Reading the interface of a minibinder for a DUF306 protein

Target, a DUF306 domain-containing protein from Avrilella dinanensis: MTKKILTIAFIGLMSVGFTSCKCLNGKNKNETTMIKDFSLEGSEWKLESVGDRKFVKPEQMQSEHIALKFNDGYAGTSDGCNGMSGEYTQTGNQLEFGLFRATRMYCEWELFSVPFSTVKSFRTDGKQIELLNENQQVVATYSKL

Starting binder, 73 residues: MSENVDVEIIPLGGGRYIVRFRFKNRKGEERTIDLILEDAKSEKEVRFFAETVAEQIEQNPNVTKIEVEEVNV

The two are predicted to dock like this:
């Protein structure tokens, strides 16, 4: 329903979406502008969610967050326990990860495993980044460090 | 960069490297862990991985052994 449909108040009351936001809050959450030419190289991000599962720092985990770093053609990250790194390739908004070199250690807390091999693209507004699979579904969400 | 974990990279030739981590565990005892990396494309790749591992060691300094695998995550 668009806002002008809501304006009974004739609008008096309706509907808007207010102009100061250019869009009422009801307008759409997609008013955020995505950056088309964002370069991942040199950027660092912290995990906010894997699929629908929000990151919550396990009590025993010493690090405050799980980072994803892009530098020199390599991506580095962890699942909260094991460190891992591999090559990344970016072409526009397309993004693919190669095989990762990873440690195999045991930790007594819940891990946050991002399925990096399913990632085919990303989108970002510079403050958050979403990694997307081939069906444009969000695999993981990070915020900028 | 981990400031509490010293990293030494020793090339062995043929894409093979020893990565040596020196650190103190939670009791303050000195520890050394060596990884052997194979099929590395360059020392640059090795250094990037080593720094990633050093950060994990700093978070879990009681680790006594680390194994490495190549995975399709």
């Amino acid at each position: 329903m668009t806002k002008k449909i809501l304006t009974i108040a004739f609008i008096g009351l309706m509907s808007v979406g207010f102009t100061s936001c250019k869009c009422l809050n009801g307008k759409n959450k997609n008013e955020t502008t995505m950056i088309k030419d964002f370069s991942l190289e040199g950027s660092e991000w912290k995990l906010e969610s894997v699929g629908d599962r929000k990151f919550v720092k396990p009590e025993q985990m010493q690090s405050e967050h799980i980072a994803l770093k892009f530098n020199d053609g390599y991506a580095g990250t962890s699942d909260g326990c094991n460190g891992m790194s591999g090559e990344y390739t970016q072409t526009g908004n397309q993004l693919e990860f190669g095989l990762f070199r990873a440690t195999r250690m045991y930790c007594e807390w819940e891990l946050f495993s991002v399925p990096f091999s399913t990632v085919k693209s990303f989108r970002t507004d510079g403050k958050q980044i979403e990694l997307l699979n081939e069906n444009q579904q969000v695999v993981a969400t990070y915020s900028k460090l | 960069m981990s400031e509490n974990v010293d990293v030494e990279i020793i090339p062995l030739g043929g894409g093979r490297y020893i990565v040596r981590f020196r650190f103190k565990n939670r009791k303050g005892e000195e520890r050394t862990i060596d990884l052997i990396l194979e099929d590395a494309k360059s020392e640059k790749e090795v250094r990037f991985f080593a720094e990633t591992v050093a950060e994990q060691i700093e978070q879990n300094p009681n680790v006594t052994k680390i194994e490495v695998e190549e995975v399709n995550v």

The binder's first helix lies across the target's sheet, near Y74, G76, G83 and S85. Its fourth strand pairs with target F100 to R104, and its tail reaches target F116 and S117. All structures and binding effects here are computed; none come from experiment. Each variant is built on and compared with the current lead, initially the starting binder, and replacements always refer to the binder.

1. A40L enlarges a loop alanine that grazes target R101. Predicted binding is essentially unchanged. Leucine rests against R101, but binder L37 and E45 lose their contacts with it, so the gain may simply be cancelled.

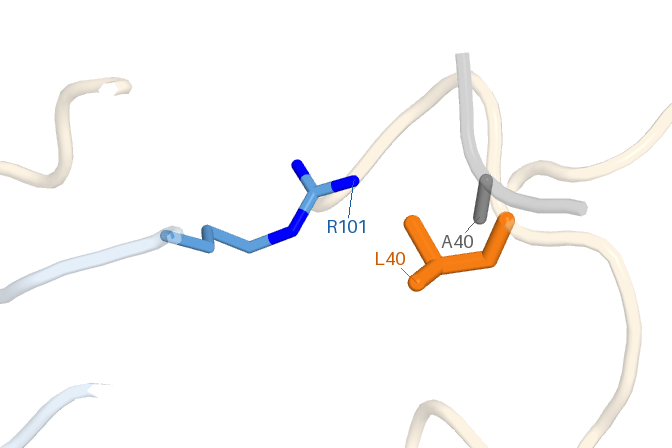
A40L beside target R101, with the old side chain gray, the new orange and target residues blue. Here and below, any dashes link polar atoms that lie close in one sampled model; only those that persist from model to model count as bonds in the text.

2. K41E, E45R and E69N alter residues that form salt bridges with target E87, R101 and R104, respectively. The variant ranks about level. E41 now faces a like charge, R45 pairs with target D72, and N69 keeps its backbone hydrogen bond to target A102. The original bridges appear dispensable, although the new one may compensate.

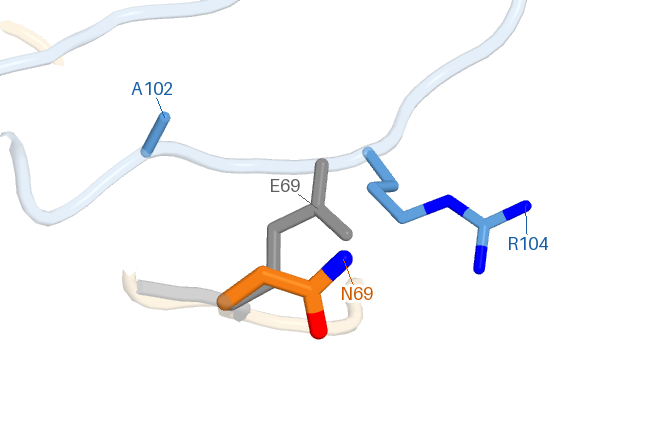
E69N with target A102 and R104.

3. E38W, A40Y and F48Y change two residues near target R101, bonded through the backbone and loosely touching, respectively, plus a phenylalanine covering target Y74, A75, G76 and S85. Predicted binding is far weaker. W38 keeps its bond and Y40 gains one to R101, while Y48 shifts to hydrogen-bond with target N71 and D72. Uncovering the flat patch around G76 is a plausible cost, though F48Y is not tested alone.

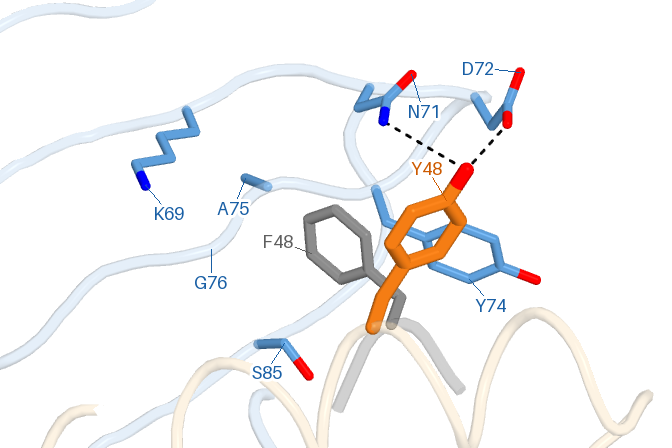
F48Y with target K69, N71, D72, Y74, A75, G76 and S85.

4. E67D shortens a strand residue that holds target R104 by backbone and salt bridge. The ranking hardly moves. Aspartate retains only the backbone bond, suggesting that this salt bridge adds little.

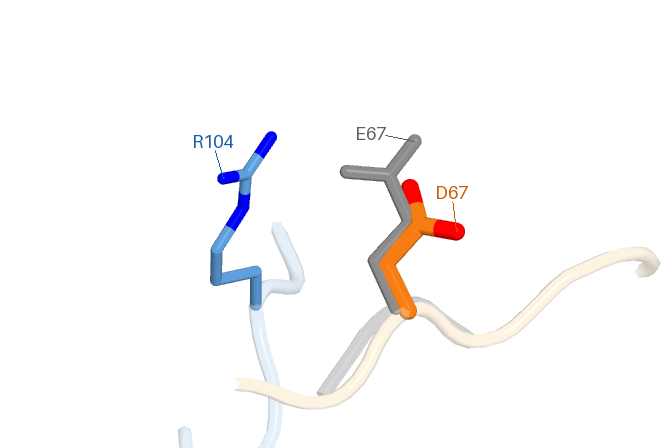
E67D with target R104.

5. Q59K replaces a helix glutamine that lies against target Q62 and S63, hydrogen-bonding to the latter's backbone. It outperforms in silico and becomes the current lead. Lysine only brushes those residues, but binder Q56 gains hydrogen bonds to target G83 and T103, so the benefit may be indirect.

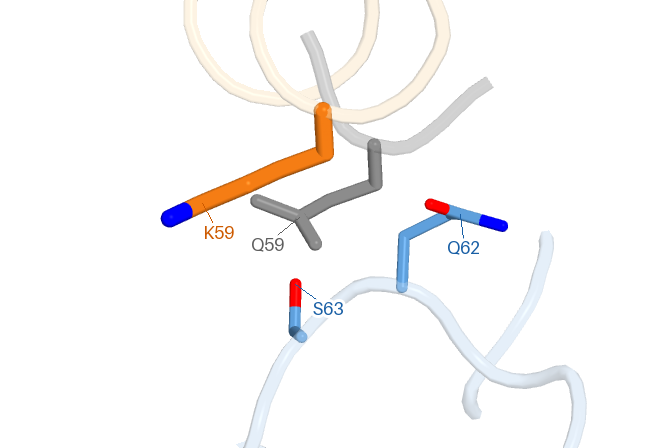
Q59K with target Q62 and S63.

6. Q56R, I66M and E70L come together. Q56 bonds to target C81, G83 and T103, I66 touches target T103, and E70 touches target L99. Predicted binding is stronger, and all three are carried forward. R56 hydrogen-bonds to target S63 and the G80 backbone, M66 extends to target M105, and L70 leans on target R101. Long side chains may suit these spots, but the credit cannot be divided.

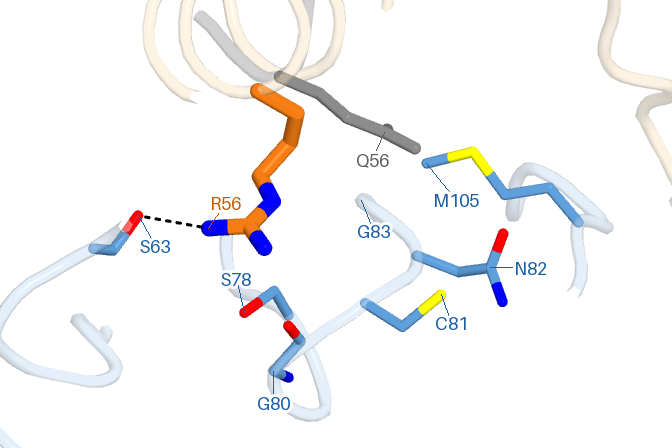
Q56R with target S63, S78, G80, C81, N82, G83 and M105.

7. L37I and A40L change residues in close and faint contact with target R101; E69A trims the glutamate paired with target A102 and R104. The variant ranks far worse. I37 and L40 both touch R101, and A69 loses the salt bridge but keeps its backbone bond. A40L and loss of that bridge were each tolerated earlier, so the contacts leave this drop unexplained.

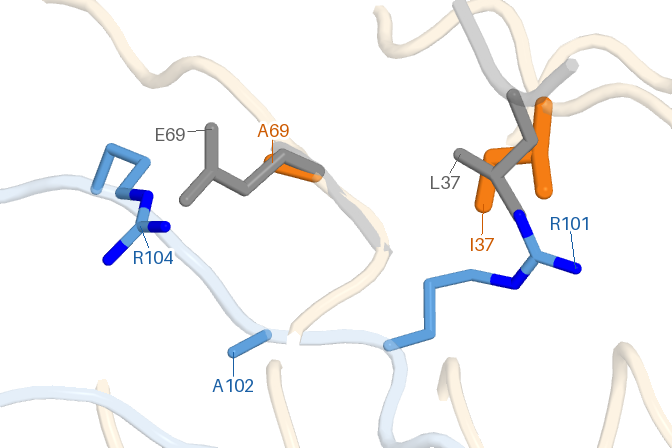
E69A and L37I with target R101, A102 and R104.

8. V53I, V63I and L70I put isoleucine at positions against target T103, at the fringe of target M105 and against target R101. The result is a tie. The isoleucines add contacts with target G83, M105 and L99, while binder R56 swaps hydrogen-bond partners. More contact does not necessarily improve the prediction.

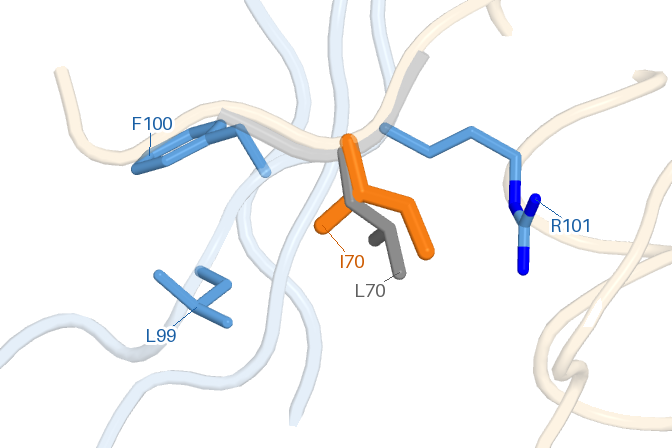
L70I with target L99, F100 and R101.

9. F49Q, L70N and N72L replace residues resting on target R101 and A102, on R101, and on L99, respectively. This variant is far inferior by the score. Q49 hydrogen-bonds to target S85 but leaves A102, N70 moves to L99, and L72 turns to target S117. A small polar group probably cannot replace the ring's broad nonpolar surface, though the other replacements may contribute.

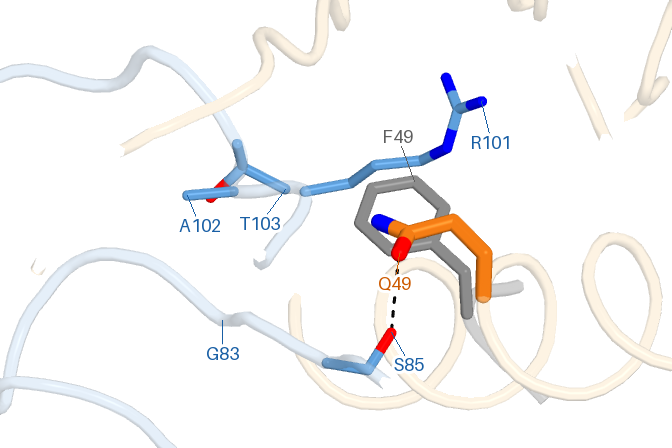
F49Q with target G83, S85, R101, A102 and T103.

10. T52I changes a helix threonine sitting over target G83. Predicted binding holds steady, and the current lead stays. Isoleucine also reaches target K69 and G76; glycines leave room for a nonpolar side chain, but filling it brings no evident gain here.

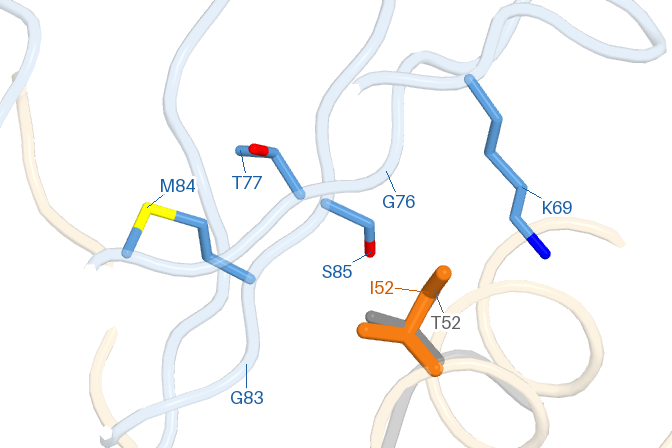
T52I with target K69, G76, T77, G83, M84 and S85.

11. L35Q, E45D and E69Y alter a leucine skimming target T103 and the glutamates bridging to target R101 and R104. The variant underperforms badly in silico. Q35 has no lasting target contact, D45 keeps its bridge, and Y69 loses its own. Binder E38 also loses its backbone bond to R101. A polar residue at 35 might disturb the binder's core, but the cause is uncertain.

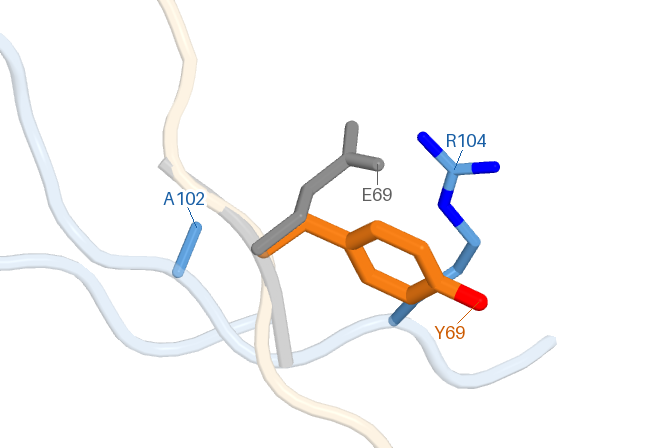
E69Y with target A102 and R104.

12. I36L changes a strand residue with no persistent target contact. It ranks much the same. Leucine also stays clear of the target, as fits a conservative change outside the interface.

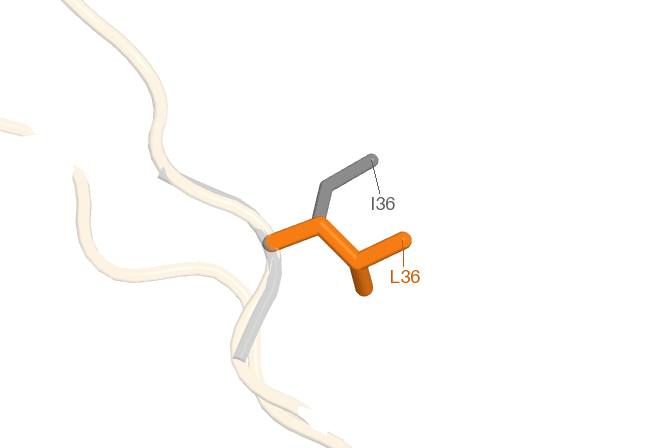
I36L, with no target residue close enough to draw.

13. S42A, T52I and V53A replace a serine grazing target Y74, the threonine over target G83 and a valine against target T103. The variant is superior by the score and becomes the current lead. A42 makes no stable contact, I52 spans target K69, G76, G83 and M84, and A53 draws back from T103, which binder F49 now reaches. Since T52I alone was neutral, the alanines seem to matter, perhaps by letting the helix settle.

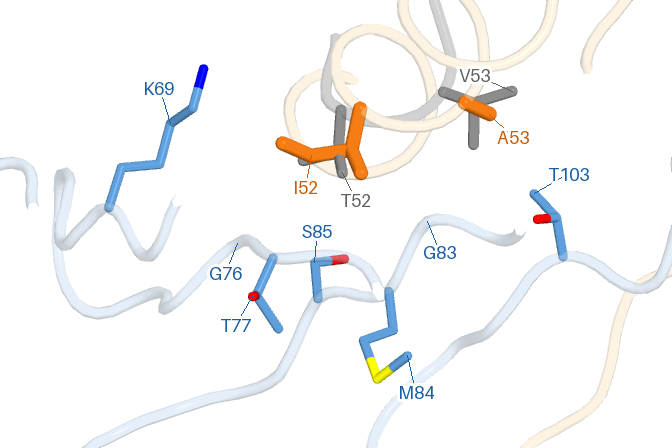
T52I and V53A with target K69, G76, T77, G83, M84, S85 and T103.

14. R56Q, K59E and N60H change the arginine bonded to target S63 and residues touching target Q62 and M105. Predicted binding is weaker. Q56 loses target S63 and S78, although E59 hydrogen-bonds to Q62 and S63, and H60 reaches target C107 and W109. Both 56 and 59 lose a positive charge favored in earlier leads, which may outweigh the new contacts.

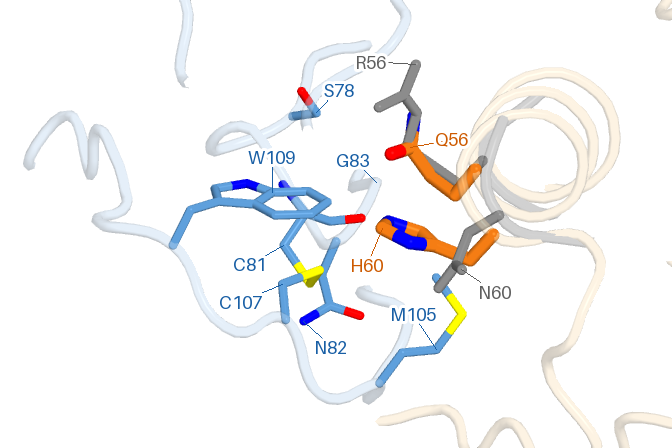
R56Q and N60H with target S78, C81, N82, G83, M105, C107 and W109.

15. E69L, N72Q and V73L alter the glutamate bridging to target R104, the asparagine on target L99 and the terminal valine among target M84, F100 and F116. The ranking shows no real change. L69 gives up the bridge, Q72 adds target S117, and L73 keeps valine's contacts. The backbone bonds survive, which probably explains the tolerance.

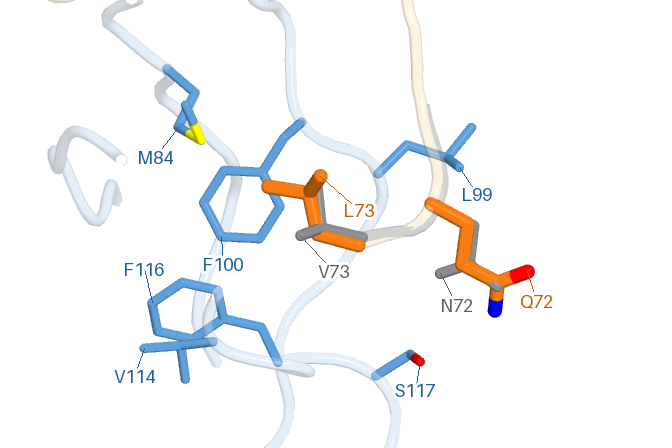
V73L and N72Q with target M84, L99, F100, V114, F116 and S117.

16. K44E and E45I replace residues that flank target Y74 and bridge to target D72 and R101; V71T changes a valine paired with target F100. The variant ranks much worse. Both bridges vanish and the binder shifts, with T71 now bonding to the backbone of target A102. The altered strand pairing may be the cost, though no single replacement can be blamed.

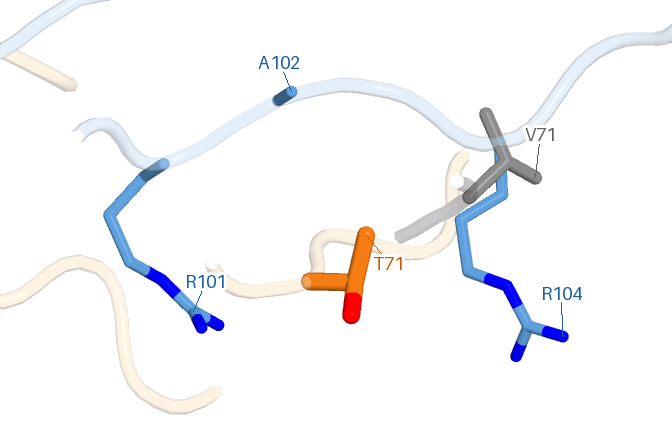
V71T with target R101, A102 and R104, the old binder overlaid on the new pose.

17. A40T, I52E and V68F change the alanine near target R101, the isoleucine over the target's glycines and a valine against R101. Predicted binding falls steeply. T40 and F68 make only glancing contacts, while E52 bridges to target K69 but leaves G83 and M84. A charge may suit this flat surface poorly, or the bulky F68 may fit badly.

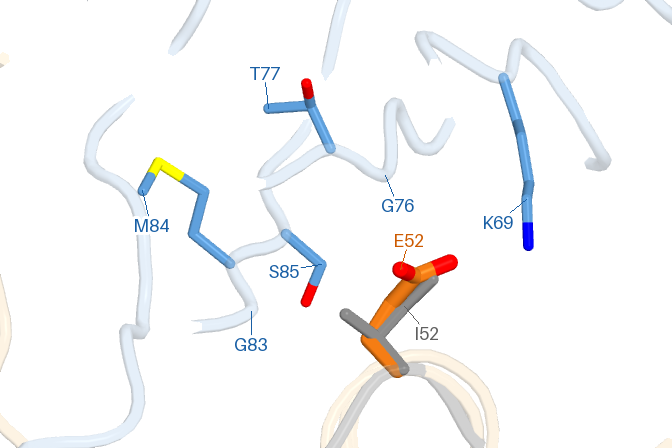
I52E with target K69, G76, T77, G83, M84 and S85.

The best design overall is variant 13, carrying S42A, T52I, V53A, Q56R, Q59K, I66M and E70L. It ranks far better than the start, with a confidently predicted interface.

Final binder: MSENVDVEIIPLGGGRYIVRFRFKNRKGEERTIDLILEDAKAEKEVRFFAEIAAERIEKNPNVTKMEVELVNV

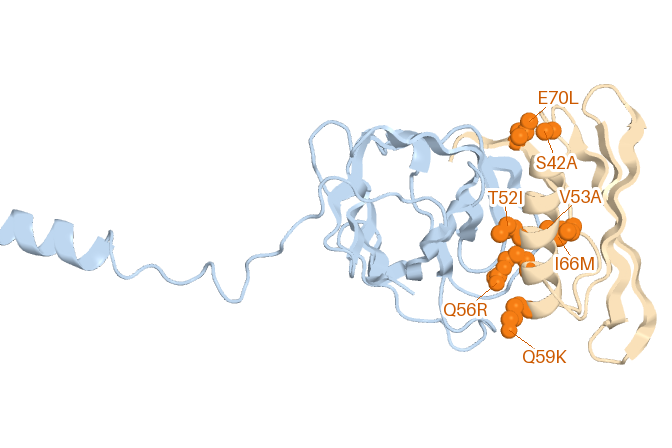
The final complex, target pale blue and binder pale orange, with side chains that differ from the start as orange spheres.

The predictions favor a helix that covers the target's flat patch around G76 and G83 with nonpolar side chains: binder F48, F49 and I52, beside a small A53. At the helix end they favor long, positive R56 and K59 near target S63 and Q62, with binder M66 against target M105. They also favor backbone pairing of binder 67, 69 and 71 with target R104, A102 and F100, and valine or leucine at 73 beside target F116.

Salt bridges to target R104 and E87 appear optional. The changes to avoid, judging from variants with several replacements, are added polar groups at binder 48 and 49, a negative charge at 52, and anything that shifts the strand pairing.